Designing a minibinder against a Nostoc AbfB domain-containing protein

Our target was this sequence from a Nostoc AbfB domain-containing protein: MRAFNFPNFYVRHRNFLGEISSLSSSLDRADARFTVRSGLASSNCVSFESSNFPGYYLRHQSSRIRLNLNDNTNLFKDDATFCIKPGLASSTNVSFRSYNFPTYYMRHRNGELYIDPYSTNSLFLNDATFILVAPFIP

We started from this 75-residue minibinder: DPELKRLLRMFLIFKLLVKELGEEGNVKDIKKYYGQSQEALKNQRKASKDPEMKKAYEKVLAEEKKIFDAAIAAQ

A model of the two together, with the target as the first chain:
Amino acid sequence: MRAFNFPNFYVRHRNFLGEISSLSSSLDRADARFTVRSGLASSNCVSFESSNFPGYYLRHQSSRIRLNLNDNTNLFKDDATFCIKPGLASSTNVSFRSYNFPTYYMRHRNGELYIDPYSTNSLFLNDATFILVAPFIP
Amino acid sequence: DPELKRLLRMFLIFKLLVKELGEEGNVKDIKKYYGQSQEALKNQRKASKDPEMKKAYEKVLAEEKKIFDAAIAAQ
């Protein structure tokens, strides 16, 4: 997953937090690999399991996107479920709406990932749009 | 057992990625990844309710240390 408005920057985890950054090492690329799973709270949505830390999922907590161990609670499943939508700044790309906060979207701010409420502001719409990519690791 | 499958997958990925980082000479990332993997395994061990799985986490923690030490020595 790449940021639409910073296409050299990838969604990744670092120190168990969600961010966007450029990928330069094999570890950086591994941190950016996620398996798209059927949503933990809804099969109509998705969840993002880390490839290098199986059992760890992207989830929001206090609006911050984190990489945490799935504890199988309903709260965790809700927080880790995102519904794929047409990209808010580009309909050929995607945005990720929070399942349990359905007016909130995943977006980047200063390189960090959050969920924030929908806004018509152009910066928000661009920051909340992502490019889906196949794994590039040769 | 799904918990065991996840643990074994995590260990496989650790071995492959440490090998690749070692071939790149990337000592900084080997140390960082080892630290993060150890933290994640300790967290999984603490959260597990299965005593046999707790033993399995301890075994993998020890095996990761052996692999890490060998990878650093090879640099």
């Amino acid at each position: 997953m790449r940021a639409f408005n910073f296409p050299n920057f990838y969604v990744r985890h670092r120190n168990f937090l969600g961010e966007i950054s450029s990928l330069s090492s094999s570890l950086d690329r591994a941190d950016a690999r996620f398996t798209v799973r059927s949503g933990l709270a809804s099969s109509n949505c998705v969840s993002f399991e880390s490839s290098n830390f199986p059992g760890y999922y992207l989830r929001h907590q206090s609006s911050r996107i984190r990489l945490n161990l799935n504890d199988n609670t309903n709260l965790f499943k809700d927080d880790a479920t995102f519904c794929i939508k047409p990209g808010l700044a580009s309909s050929t790309n995607v945005s990720f709406r929070s399942y349990n906060f359905p007016t909130y979207y995943m977006r980047h701010r200063n390189g960090e990932l959050y969920i924030d409420p929908y806004s018509t502001n152009s910066l928000f719409l661009n920051d909340a749009t992502f490019i889906l990519v196949a794994p590039f690791i040769p | 057992d799904p918990e065991l499958k996840r643990l074994l997958r995590m260990f496989l990925i650790f071995k492959l990625l440490v090998k690749e980082l070692g071939e790149e000479g990337n000592v900084k990332d080997i140390k960082k990844y080892y630290g993060q993997s150890q933290e994640a395994l300790k967290n999984q061990r603490k959260a597990s309710k299965d005593p046999e799985m707790k033993k399995a986490y301890e075994k993998v923690l020890a095996e990761e240390k052996k692999i890490f030490d060998a990878a650093i020595a090879a640099q």

The site combined a short target helix, S26 to D31, with loop residues including F16, F53 and P54 and the strand residues R14, Y56 and L69. The binder met it with its first two helices. All structures and binding effects here were predicted from modelled interfaces, not measured. Mutations always refer to the binder, and the parent sequence means the best design up to that point.

Candidate 1. We began with S37Y/Q44M in helix 2. S37 had grazed target F53, while Q44 hydrogen-bonded to the backbone of target P54 and lay against Y56 and L69. Carrying these mutations, the binder was predicted to bind far more weakly than its parent. No reliable pose emerged. Tyrosine may have crowded the interface, and methionine could not donate glutamine's hydrogen bond.

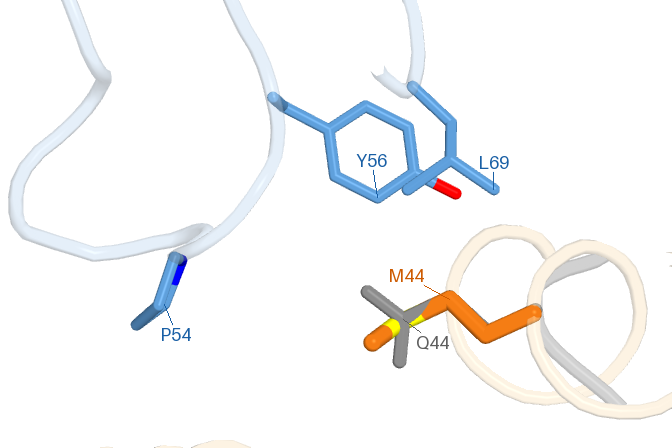
Q44M beside target P54, Y56 and L69, with the old side chain gray, the new one orange and target residues blue. These views use one predicted model apiece and draw its polar contacts as dashes; the text goes by what most predictions agree on, which may be fewer bonds.

Candidate 2. Next came L16A/S37T. L16 had no lasting target contact, and S37 only brushed target F53. Given this pair, the model expected improved binding, and it became the parent sequence. T37 now rested against F53, while A16 made no steady contact. Threonine's extra methyl group plausibly filled a small gap beside the ring, though L16A could have contributed indirectly.

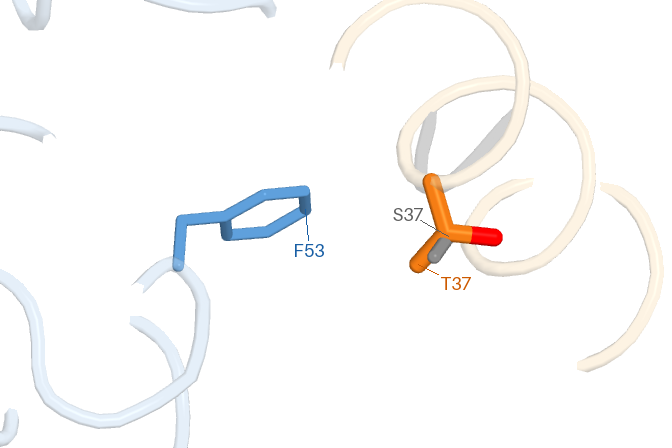
S37T beside target F53.

Candidate 3. In K32E/Q36E/D69K, the original K32 sat near the like-charged target R14. Q36 hydrogen-bonded to target N15 and touched F16 and F53, and binder D69 had no steady contact. This combination improved predicted binding and became the parent sequence, retaining L16A/S37T. E32 formed a salt bridge with target R14 and touched L27, while E36 bonded to the target's N15 backbone and kept the aromatic contacts. Turning repulsion into attraction probably helped, although no mutation was tested alone. The gain came despite both glutamates lying near target D31, and despite binder R9 and N43 losing polar links to target E49 and Y56.

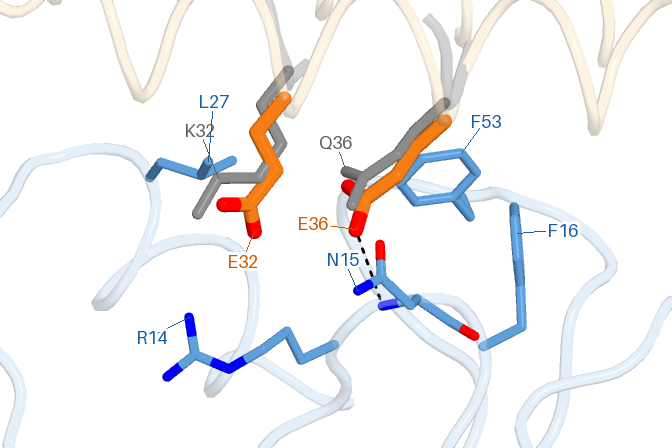
Q36E and K32E with target R14, N15, F16, L27 and F53.

Candidate 4. R6E/L17S changed helix 1, where R6 lay on target P54 and L17 nestled against target S26, L27 and A30. The bottom line was much poorer predicted binding. The model found no convincing arrangement. Small, polar serine probably left a hydrophobic patch uncovered, though the charge reversal may also have mattered.

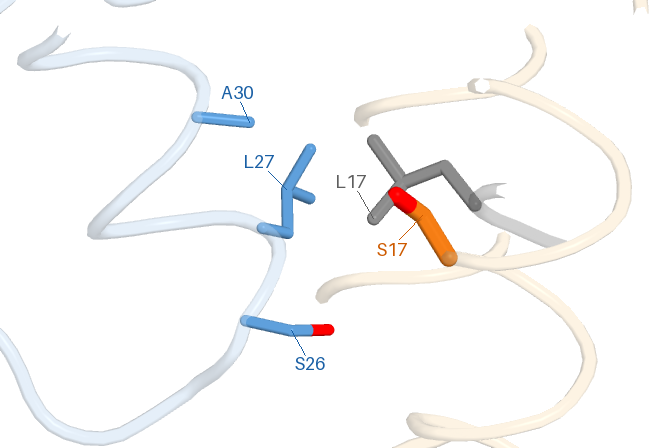
L17S with target S26, L27 and A30.

Candidate 5. I13Q/A40W altered both helices. I13 touched target N52 and P54, and A40 sat against target F16, F53 and Y56, its backbone hydrogen-bonded to Y56. With these mutations, the modelled interaction was far weaker than the parent's. The binder's placement was uncertain. Tryptophan likely overfilled a space suited to alanine, while glutamine made a nonpolar contact polar.

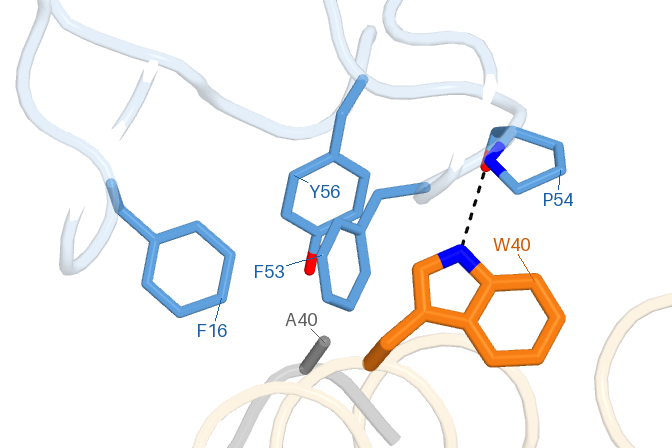
A40W with target F16, F53, P54 and Y56.

Candidate 6. For E39F/Q44E, the parent's E39 leaned on target F16, and Q44 on target Y56 and L69. Here the model expected diminished binding. F39 still touched F16, and E44 kept its neighbours and added a hydrogen bond to Y56. Binder R6 gained a bond to the target's P54 backbone, but E36 lost contact with target F53. That loss, or the cost of partly burying a charge at 44, may have outweighed the new bonds.

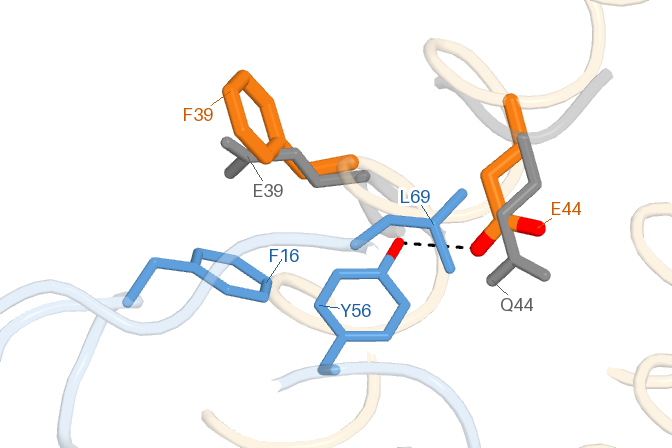
Q44E and E39F with target F16, Y56 and L69.

Candidate 7. Consider E36Y/T37W, where E36 had bonded to the target's N15 backbone and touched F16 and F53, and T37 also met F53. These mutations sharply worsened predicted binding. No dependable pose remained. Aromatic rings can pair well, but these probably needed more room than the target's phenylalanines allowed.

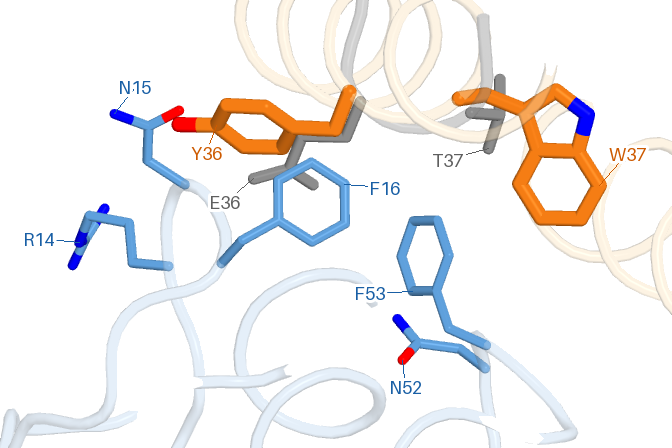
E36Y and T37W with target R14, N15, F16, N52 and F53.

Candidate 8. In L21D/E36F/E39Y, L21 had covered target S26 and L27, E36 had engaged target N15, F16 and F53, and E39 had touched F16. The result was far poorer computed binding, without a trustworthy pose. Aspartate would put a charge against target L27, and phenylalanine could not make E36's hydrogen bond. Either might explain the loss.

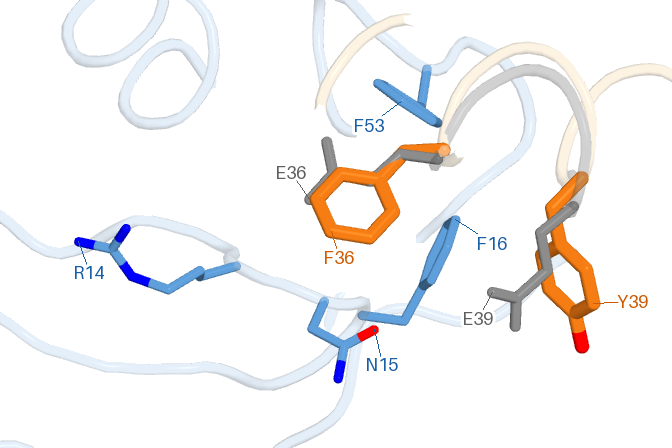
E36F and E39Y with target R14, N15, F16 and F53.

Candidate 9. I13A/A71V changed the isoleucine touching target N52 and P54, plus a helix 3 alanine with no regular contact. Carrying both, the binder was predicted to interact much more weakly. Neither new residue held a steady contact, and the pose shifted. Binder L21 left target S26, and E32 lost its salt bridge to target R14. This suggested that I13's bulk helped seat the whole binder.

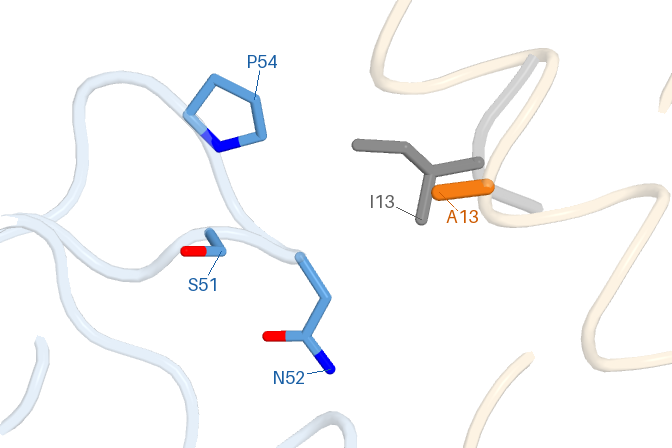
I13A with target S51, N52 and P54.

Candidate 10. Before E20D/L21V/Y33F, E20 only skimmed target S26, L21 lay against S26 and L27, and Y33 against target L27 and F53. Given these mutations, the model expected reduced binding. D20 remained marginal and F33 kept tyrosine's partners, but V21 scarcely reached its own, and binder T37 lost target F53. Valine was probably too short, although the missing tyrosine hydroxyl could also have counted.

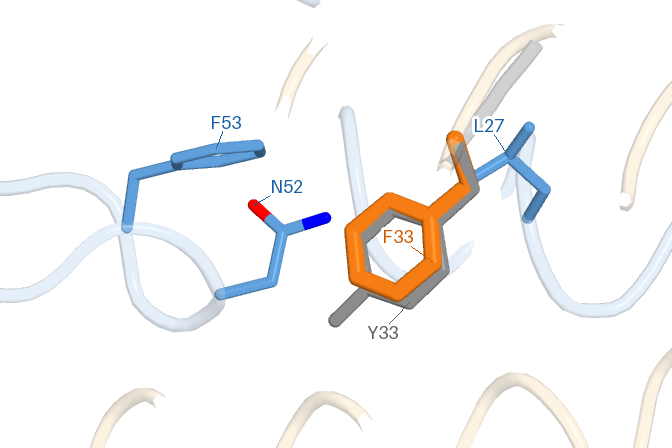
Y33F with target L27, N52 and F53.

Candidate 11. Now take L17M/A40R, replacing the leucine against target S26, L27 and A30 and the alanine against target F16, F53 and Y56. The pair greatly worsened predicted binding. The model could not place the binder with confidence. Arginine, like tryptophan earlier, was probably too large for position 40, though methionine's share was unresolved.

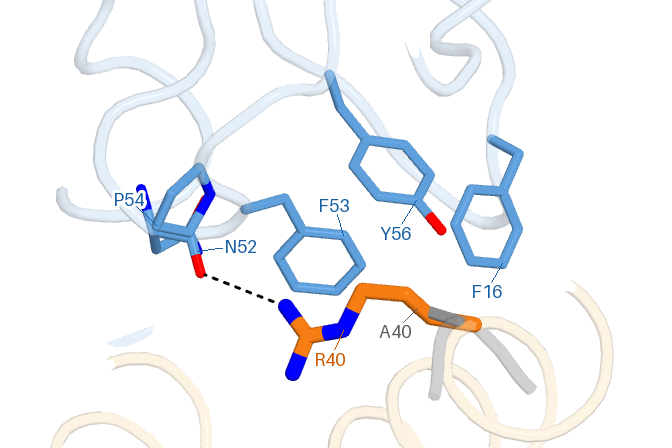
A40R with target F16, N52, F53, P54 and Y56.

Candidate 12. With E24D/D29S we turned to polar contacts. E24 hydrogen-bonded to target S26 and formed a salt bridge with R29, while D29 bonded to target S25 and touched L27, near D28. The verdict was much poorer predicted binding. D24 merely grazed S26, and S29 kept only the L27 contact. Aspartate preserved the charge at 24 but apparently lacked the reach, and easing repulsion from target D28 did not compensate for the lost bonds.

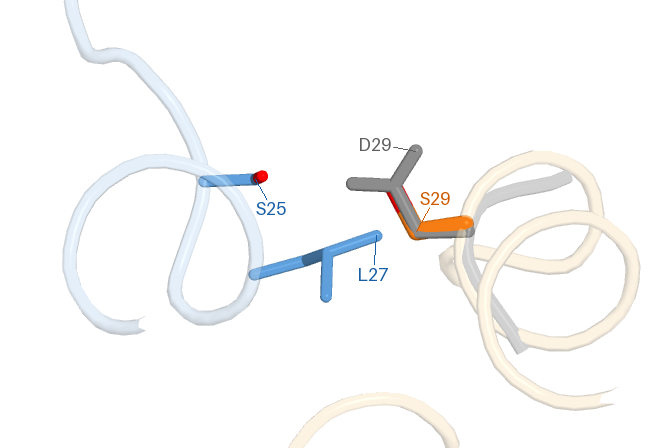
D29S with target S25 and L27.

Candidate 13. M10R/I13V involved helix 1 neighbours, with M10 resting on target F53 and P54, and I13 on target N52 and P54. This binder's modelled interaction was far weaker than the parent's. R10 retained only P54, and V13 only N52. Together they seemed to strip nonpolar cover from this target loop.

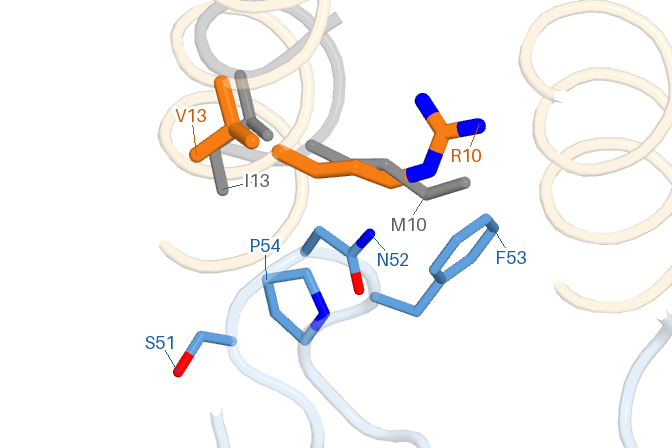
M10R and I13V with target S51, N52, F53 and P54.

Candidate 14. M10A/L17F/L21Q replaced the methionine on target F53 and P54 and the leucines on the target helix around L27. From these, the model expected greatly diminished binding. It settled on no credible pose. A smaller residue, a bulkier one and a polar one arrived together, so any of them could have disrupted the hydrophobic face.

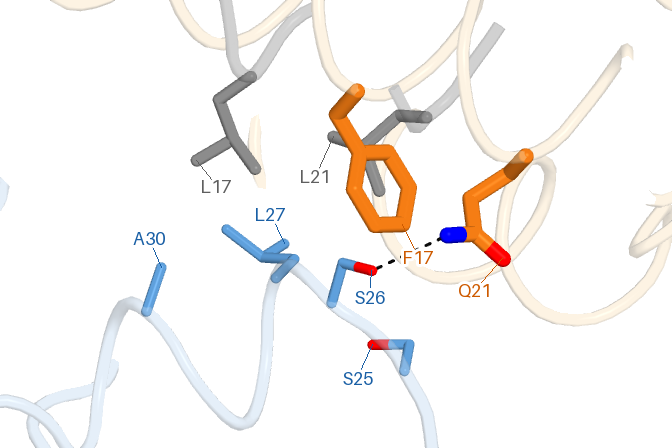
L17F and L21Q with target S25, S26, L27 and A30.

Candidate 15. Consider I13V/E39L, at the residues touching target N52 and P54, and target F16, respectively. This pair worsened predicted binding. V13 again lost P54, while L39 stayed on F16, suggesting that isoleucine's extra carbon mattered. The decline was milder than with M10R/I13V, hinting that M10R had carried its own cost.

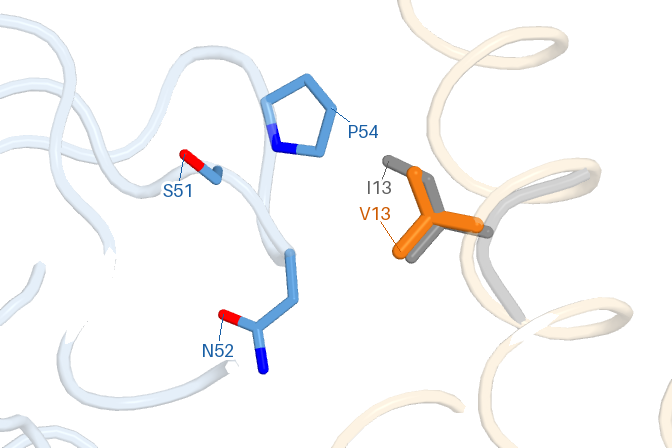
I13V with target S51, N52 and P54.

Candidate 16. In L17I/Y33F, L17 had fitted against target S26, L27 and A30, and Y33 against target L27 and F53. The bottom line was poorer computed binding. F33 kept both partners, but I17 made only glancing contact with target L27, A30 and N52. Isoleucine matches leucine in size but branches nearer the backbone, which probably loosened the fit. Y33F was never tested alone.

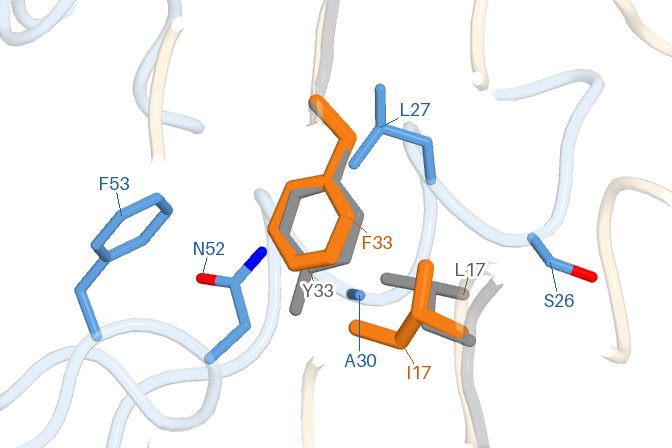
Y33F and L17I with target S26, L27, A30, N52 and F53.

Candidate 17. E20I/D29T changed the glutamate skimming target S26 and the aspartate that bonded to target S25 and touched L27. Carrying these, the binder was predicted to bind far more weakly. Its position could not be established confidently. Threonine, like serine before it, may have failed to reproduce aspartate's hydrogen bond, though E20I could share responsibility.

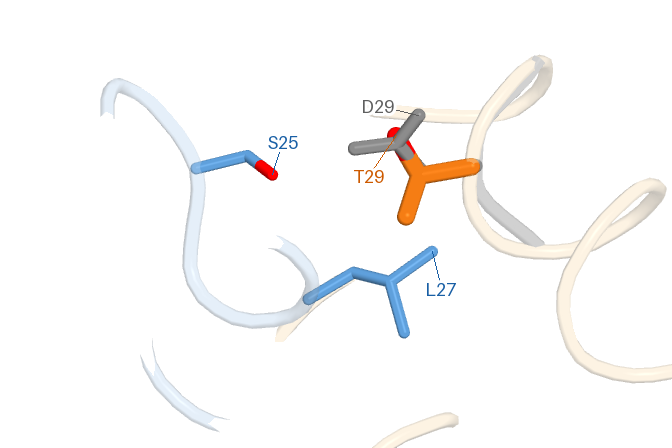
D29T with target S25 and L27, the variant superimposed on the parent's pose.

The best design overall was candidate 3, carrying L16A/K32E/Q36E/S37T/D69K. Its interface was confidently modelled, and its predicted binding was far better than the start's.

Its sequence was: DPELKRLLRMFLIFKALVKELGEEGNVKDIKEYYGETQEALKNQRKASKDPEMKKAYEKVLAEEKKIFKAAIAAQ

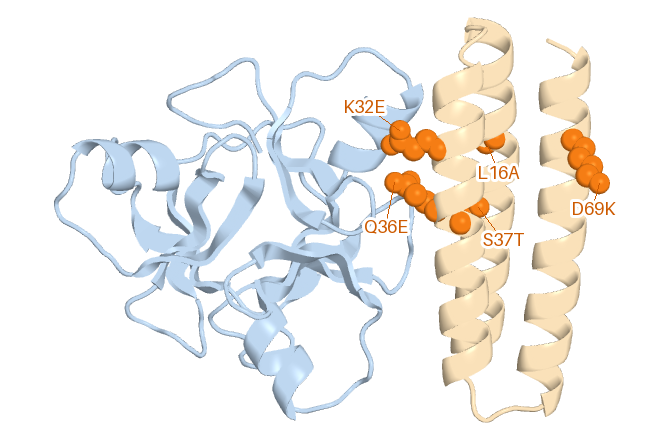
The final complex, with the target pale blue, the binder pale orange and side chains differing from the start shown as orange spheres.

So what did this target want? The predictions favored closely fitted nonpolar side chains on helix 1: M10 and I13 over the target's N52 to P54 loop, and leucines at 17 and 21 against target L27. On helix 2, they favored Y33 between target L27 and F53, a modest threonine at 37, and a small alanine at 40 among the target's aromatic rings, with Q44 alongside.

Around that core, they favored acidic residues with the reach to meet their partners: binder E24 for target S26 and R29, D29 for target S25, E32 for target R14, and E36 for the target's N15 backbone. They disfavored bulky replacements at 36, 37 and 40, shorter or polar residues on the hydrophobic face, and hydrophobic replacements for E39. Because mutations always came in groups, these individual preferences remain inferences.